A tyrosine sits on a helix of Arabidopsis thaliana protein N-terminal glutamine amidohydrolase, beside a nonpolar patch of proline, leucine and phenylalanine. This is the target site for a 66-residue minibinder with two helices.

Target: SGVTSEPIAMDATRFQHTPYYCEENVYLLCKTLCENGVAEATCSDLFVVFISNEKKQVPLWHQKASTRADGVVLWDYHVICVQRKKESDSEPLVWDLDSTLPFPSPLASYVTETIQPSFQLFAEYQRFFRIVHAPLFFKHFASDRRHMKEPDGSWTAQPPPYEPIVAQDGILHNLSEYIAMSGADTLSSLDPETVTAAISQKLGVVVSHTQLQDLFTKLP

Starting binder: MSPEEIELIRQKAVVEEKAKGARARQAAADTPAIQDELDELALEYGYIDLRYQPAAERNLRRKLGL

The predicted pose of the binder on its target:
Amino acid sequence: SGVTSEPIAMDATRFQHTPYYCEENVYLLCKTLCENGVAEATCSDLFVVFISNEKKQVPLWHQKASTRADGVVLWDYHVICVQRKKESDSEPLVWDLDSTLPFPSPLASYVTETIQPSFQLFAEYQRFFRIVHAPLFFKHFASDRRHMKEPDGSWTAQPPPYEPIVAQDGILHNLSEYIAMSGADTLSSLDPETVTAAISQKLGVVVSHTQLQDLFTKLP
Amino acid sequence: MSPEEIELIRQKAVVEEKAKGARARQAAADTPAIQDELDELALEYGYIDLRYQPAAERNLRRKLGL
């Protein structure tokens, strides 16, 4: 593996994890990484990545939830944390609580193994990625558990044991803004000025599966 | 192309035609069963493609350092 030249793998089971509430899990994951000194105290080296498409059918491999030998799940959306240390040439690290890969994993390995860009997909299944700077995510994100309620009032899956997350400005229920994305939303260019302007915004930057690694080389 | 490559291209075309039909039925009445069918066809398509190009896959993995 890469243990001696990479960060030591951590035990993902030590982190708060409510199945199917990926965005809330990642919100808390990022906070914990910063509190524990694994990430910068300001969380400036952390990015929250939403993975989805218009069809809400995104195949990702090496997923714990898979019942298949190949480890694939078709998520409606998925959320992960990417750590990129600005002052280091080390590769960005992916923290995916639902992955069977090492926790964390180098971004290149995660792309190859979980995203699998060489796997030919019908266009409507192609994945898009919204990258949001963690400090802005903490400021603006408000959880939305309403899509997990059945018509009879029961929960599709039990919610986390804590109160829903409310944005610092008091906004409620904005999850849908983060998960809504399509090819039309992707940046036309990854020049550093364009990337810097986009990542400074609440909803961050949207890229395709072919732009993902290069995007992290262009962040300020 | 080899006979094997021609056969794999034919297999992909069959999956594409089944997907076209499933999409048409979904447009008329979108159900979980039709979505499951499309999902399985999408996965089948990619696995057929991988069997077609094993040398290309090895070269890509080598270039990525994997």

All structures here, and the effects of all swaps, are computed rather than measured.

Initially, the binder's second helix sets D39 and A42 against that tyrosine, Y125, while its Y47 hydrogen-bonds to target W61 and D70. From the first helix, R23 forms a salt bridge with target E124. Each round alters the best binder so far, called the reference.

## Round 1

Problem: Does D39→F/A42→I/Y45→F push predicted affinity up or down?

Solution: Down. F39 reaches target P59 and V72, but the hydrogen bonds from binder positions 35, 38 and 39 to target Y125 disappear. I42 and F45 keep their predecessors' partners. The new packing may not repay the lost bonds.

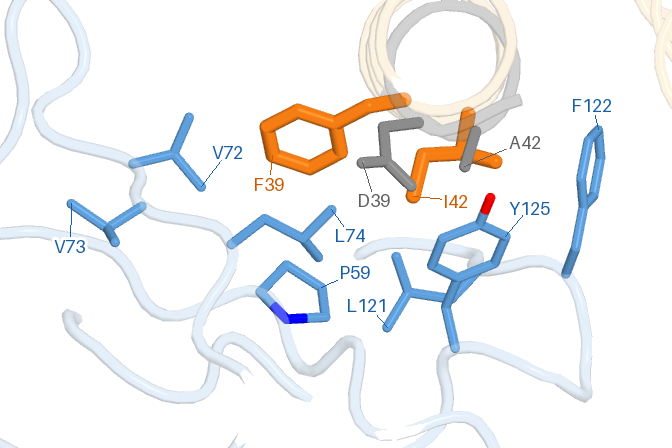
D39→F/A42→I near target P59 and Y125, with old side chains gray, new ones orange and target residues blue. These views use one predicted model apiece and draw its polar contacts as dashes; a bond that most other predictions lack is treated as absent in the text.

## Round 2

Problem: Is predicted binding diminished by R23→Y/Q26→W/Y47→V?

Solution: Yes, greatly, and the binder has no reliable placement. Q26 only grazes the target in the reference, so losing R23's charge and Y47's hydrogen-bonding ring seems the likelier cause.

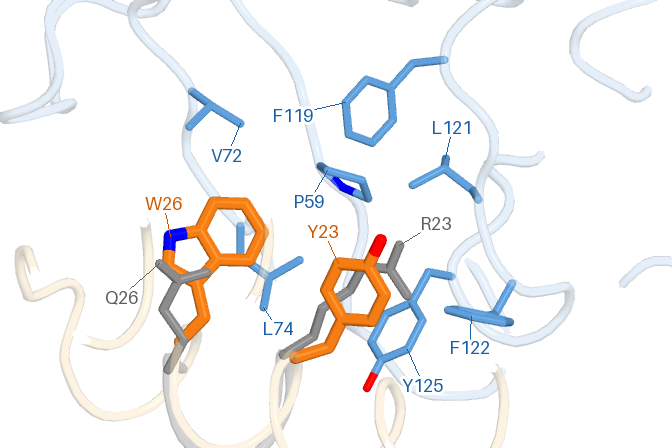
R23→Y/Q26→W, reference overlaid, with target F122 and Y125.

## Round 3

Problem: Is R23→P/D39→W/L66→H expected to keep, gain or lose binding?

Solution: Likely to lose a great deal. The pose is uncertain, but proline cannot form R23's salt bridge and may distort the first helix, obscuring any effect of W39. Binder L66 has no stable contact to lose.

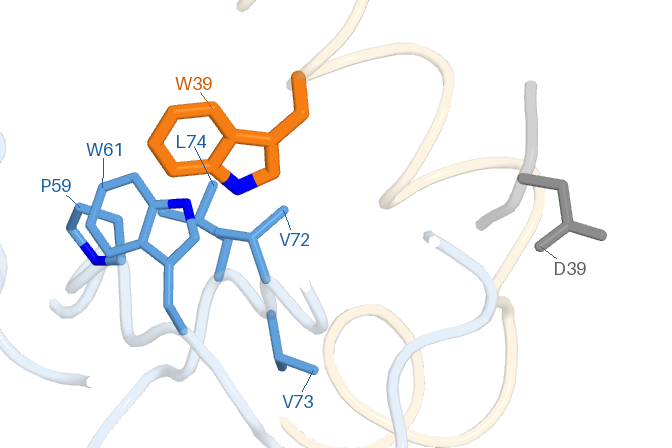
D39→W, reference overlaid, with target P59, W61 and L74.

## Round 4

Problem: Is M1→L/K12→M/D39→F a predicted gain, a loss, or neutral?

Solution: A gain, making this the reference. F39 adds target P59 while retaining L74, Y125 and its backbone hydrogen bond to Y125, which round 1 loses. A ring plausibly suits this greasy patch better than a carboxylate, though the swap is not isolated. M12 gives up a hydrogen bond to target Q120, and L1 makes no lasting contact.

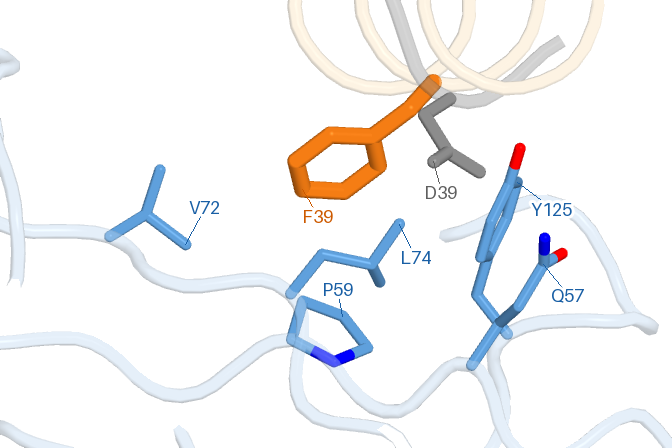
D39→F beside target P59, L74 and Y125.

## Round 5

Problem: How should L38→K/A42→P/Y47→L rank in predicted binding?

Solution: Far below the reference, with no dependable pose. Proline may buckle the main contact helix, lysine brings charge to a position against target F122, and leucine cannot reproduce Y47's hydrogen bonds.

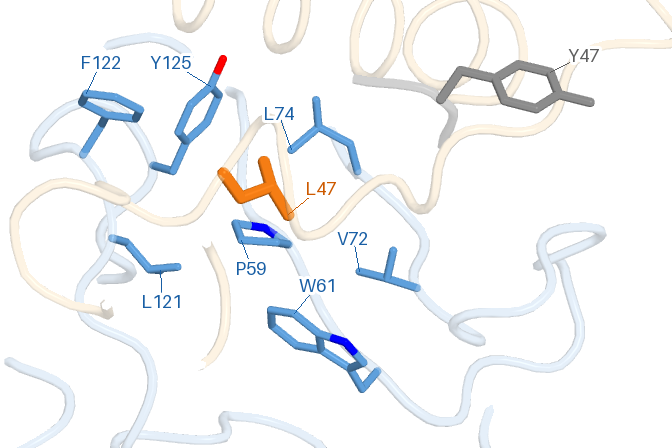
Y47→L, reference overlaid, with target W61 and V72.

## Round 6

Problem: What is the predicted effect of F39→W/A42→N/Y45→F on binding?

Solution: Positive, and all three swaps carry forward. Where alanine only packs, N42 hydrogen-bonds to the target backbone at Q120 and F122, and also touches L121. The larger W39 adds target V72 and L121, while F45 keeps Q120 but leaves F122. These gains apparently outweigh losing binder E40's salt bridge to target R68.

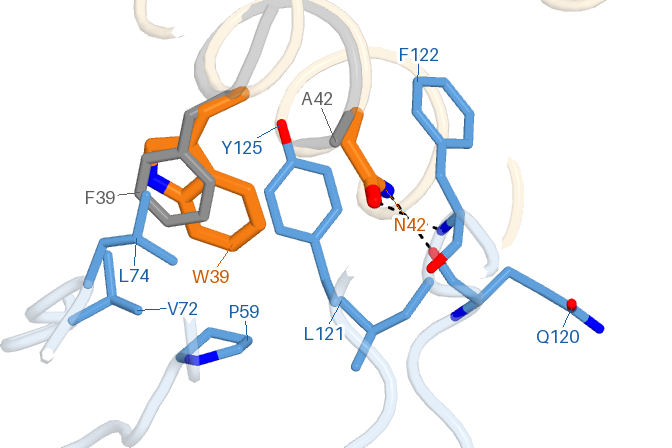
F39→W/A42→N among target V72, Q120, L121 and F122.

## Round 7

Problem: Does N42→Y/G46→L/Y47→V move modelled affinity up or down?

Solution: Sharply down, leaving the placement unresolved. Two hydrogen-bonding side chains are replaced together, and leucine may crowd target F119 and Q120, which glycine just brushes.

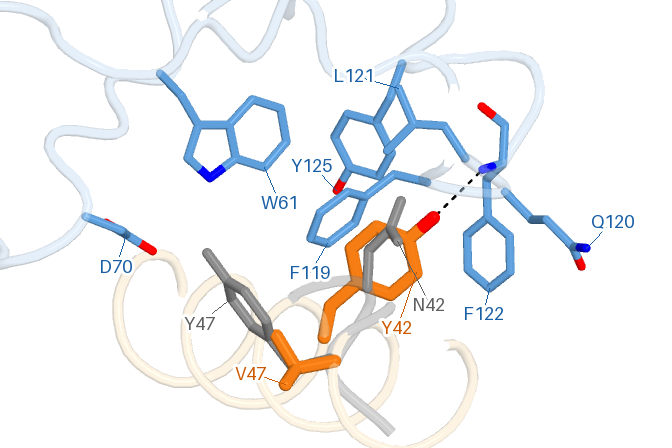
N42→Y/Y47→V with target W61, D70 and F122.

## Round 8

Problem: Does A28→I/W39→F/N42→L diminish expected binding?

Solution: Yes, severely, and no trustworthy pose emerges. Binder position 28 lies off the interface and F39 has worked before, so suspicion falls on leucine, which resembles asparagine in size but lacks its amide.

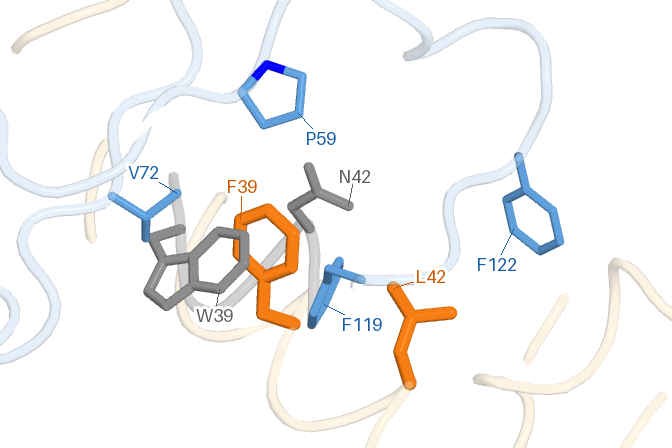
W39→F/N42→L, reference overlaid, with target P59 and F122.

## Round 9

Problem: Should we expect E16→T/A22→V/N42→L to keep, gain or lose binding?

Solution: Likely to lose heavily. L42 still rests on target F122 and Y125, but the bonds to the target backbone vanish, as does W39's backbone bond to Y125. Neither first-helix swap makes steady contact, suggesting that packing alone is insufficient at 42.

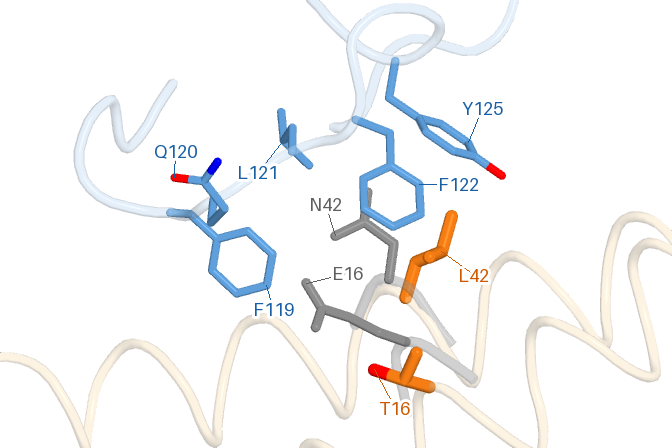
N42→L/E16→T with target Q120, F122 and Y125.

## Round 10

Problem: Which prediction fits A19→V/A33→E/N42→Q: gain, loss or neutral?

Solution: Neutral, so the reference stays. Glutamine is longer than asparagine, yet its amide bonds to the same stretch of target backbone. V19 meets target F122 as alanine does, and E33 has no steady partner.

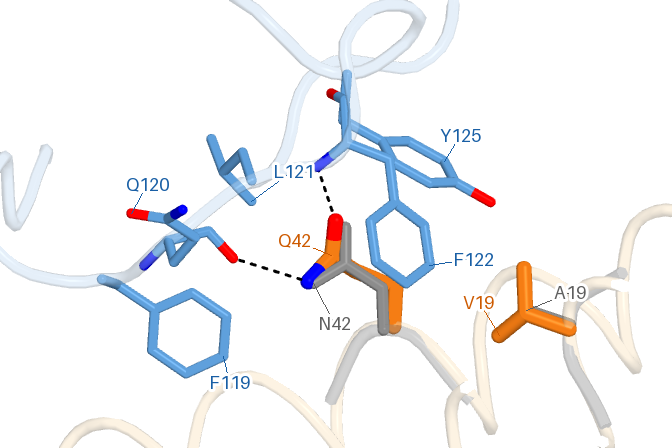
N42→Q/A19→V near target Q120 and F122.

## Round 11

Problem: Where does N42→L/F45→Y/L60→M rank in computed binding?

Solution: Far below the reference, without a settled pose. Y45 restores the starting residue and binder position 60 is outside the interface, again pointing to the missing amide at 42.

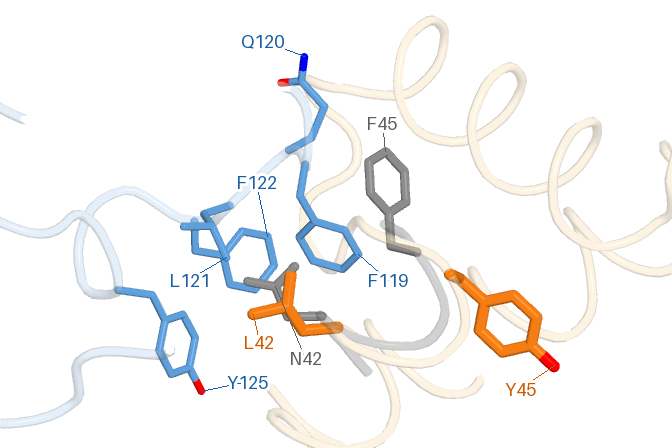
N42→L/F45→Y with target Q120 and F122.

## Round 12

Problem: What is the expected effect of L38→Y/W39→F/D49→Y on binding?

Solution: Negative. Y38 gains packing and a hydrogen bond to target E124, and Y49 keeps target Q120. However, F39 loses target L121, and binder R23 approaches the similarly charged target K55. Repulsion may contribute, but these mixed changes do not clearly explain the drop.

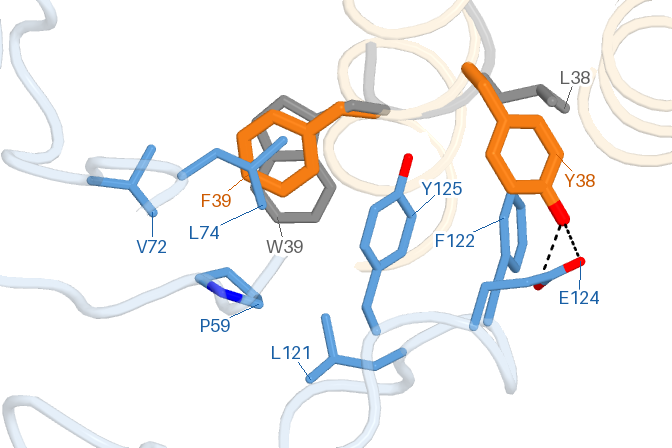
W39→F/L38→Y near target L121, E124 and Y125.

## Round 13

Problem: Does D36→E/W39→F/P54→A send predicted affinity up or down?

Solution: Neither, it seems. F39 gives up target V72 and L121 but holds P59, L74 and Y125, and binder E40 regains its salt bridge. With the other swaps out of contact, the smaller ring appears adequate. The reference keeps W39.

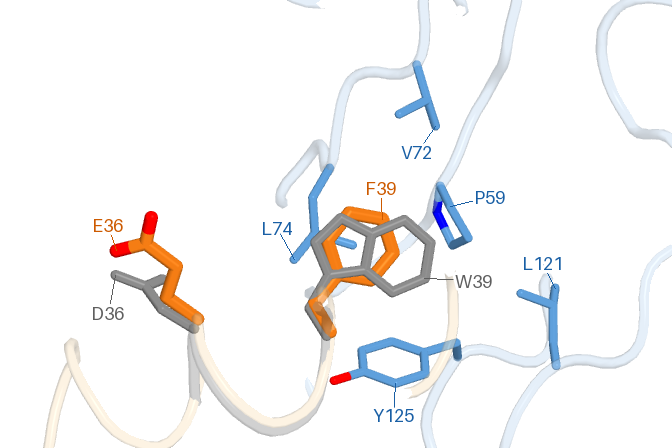
W39→F/D36→E with target P59, L74 and Y125.

## Round 14

Problem: Is modelled binding diminished by E16→T/A19→V/K63→Q?

Solution: No, it is about the same, and the reference stands. V19 retains target F122, while T16 and Q63 have no regular partners. Binder F45 and D49 slip off target Q120 at little apparent cost.

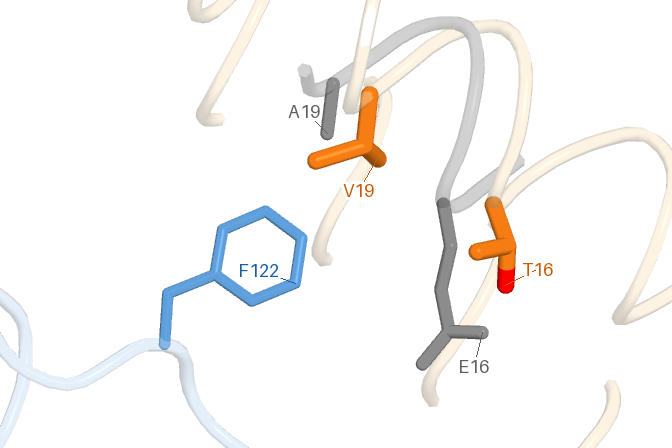
A19→V/E16→T with target F122.

## Round 15

Problem: Is E16→T/W39→F/N42→Q expected to keep, gain or lose binding?

Solution: Likely to keep it, leaving the reference unchanged. F39 covers target P59, L74 and Y125, and Q42 preserves the bonds to the target backbone. Ring and amide chemistry seem to matter more here than exact size.

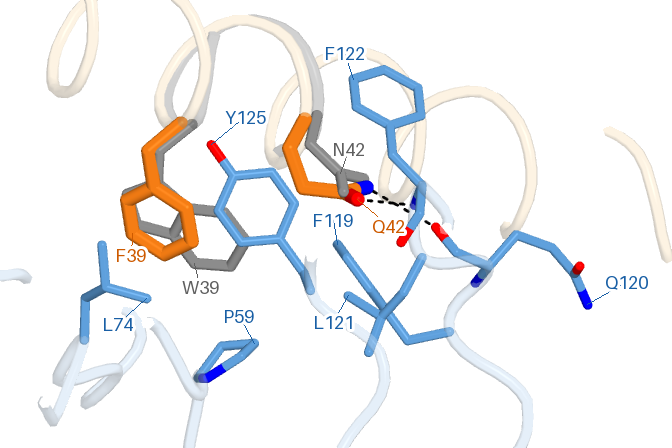
N42→Q/W39→F among target L74, Q120, F122 and Y125.

## Round 16

Problem: Would you label E7→S/A19→V/I34→V a gain, a loss or neutral for predicted binding?

Solution: A slight gain, and it becomes the reference. Of the three, only V19 steadily touches the target, at F122. Valine may fit more snugly, but rounds 10 and 14 include it without improving, so the contacts leave this edge unexplained.

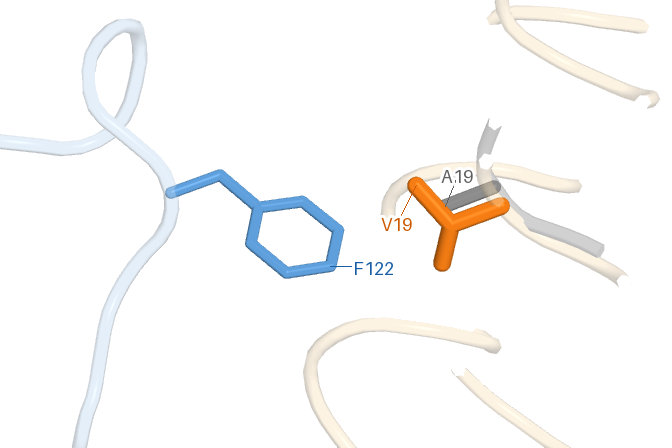
A19→V beside target F122.

## Round 17

Problem: How does R23→N/N42→L/Y47→Q rank in predicted binding?

Solution: Far below the reference. N23 loses the salt bridge to target E124, L42 packs without hydrogen bonding, and Q47 merely skims target D70 and F119. Three polar attachments go together, so their individual costs are unknown.

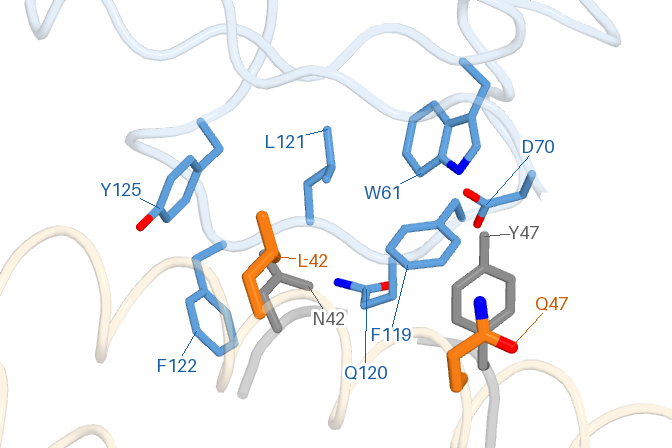
N42→L/Y47→Q with target W61, D70, F119 and F122.

## What this target wants

The best design comes from round 16, with predicted binding far better than the start. It carries M1→L/E7→S/K12→M/A19→V/I34→V/D39→W/A42→N/Y45→F.

Final binder: LSPEEISLIRQMAVVEEKVKGARARQAAADTPAVQDELWELNLEFGYIDLRYQPAAERNLRRKLGL

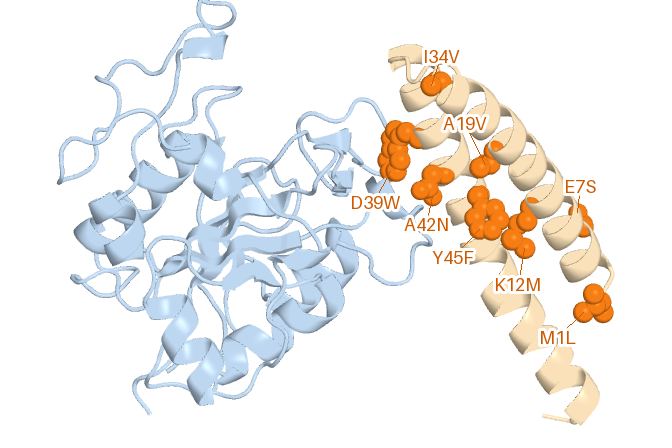
The final complex, with the target pale blue, the binder pale orange and side chains that differ from the start as orange spheres.

The predictions favor an aromatic residue, W or F, at binder position 39, lying against target P59, L74 and Y125. At binder position 42 they favor an amide, N or Q, that reaches the target backbone at Q120 and F122. A small nonpolar residue, A or V, suits binder position 19 beside target F122.

They also favor keeping binder Y47 against target W61, D70 and F119, and binder R23 paired with target E124. Every variant replacing either fares much worse, although neither is changed alone. The predictions argue against leucine or other bulky replacements lacking an amide at 42, and probably against proline within either helix.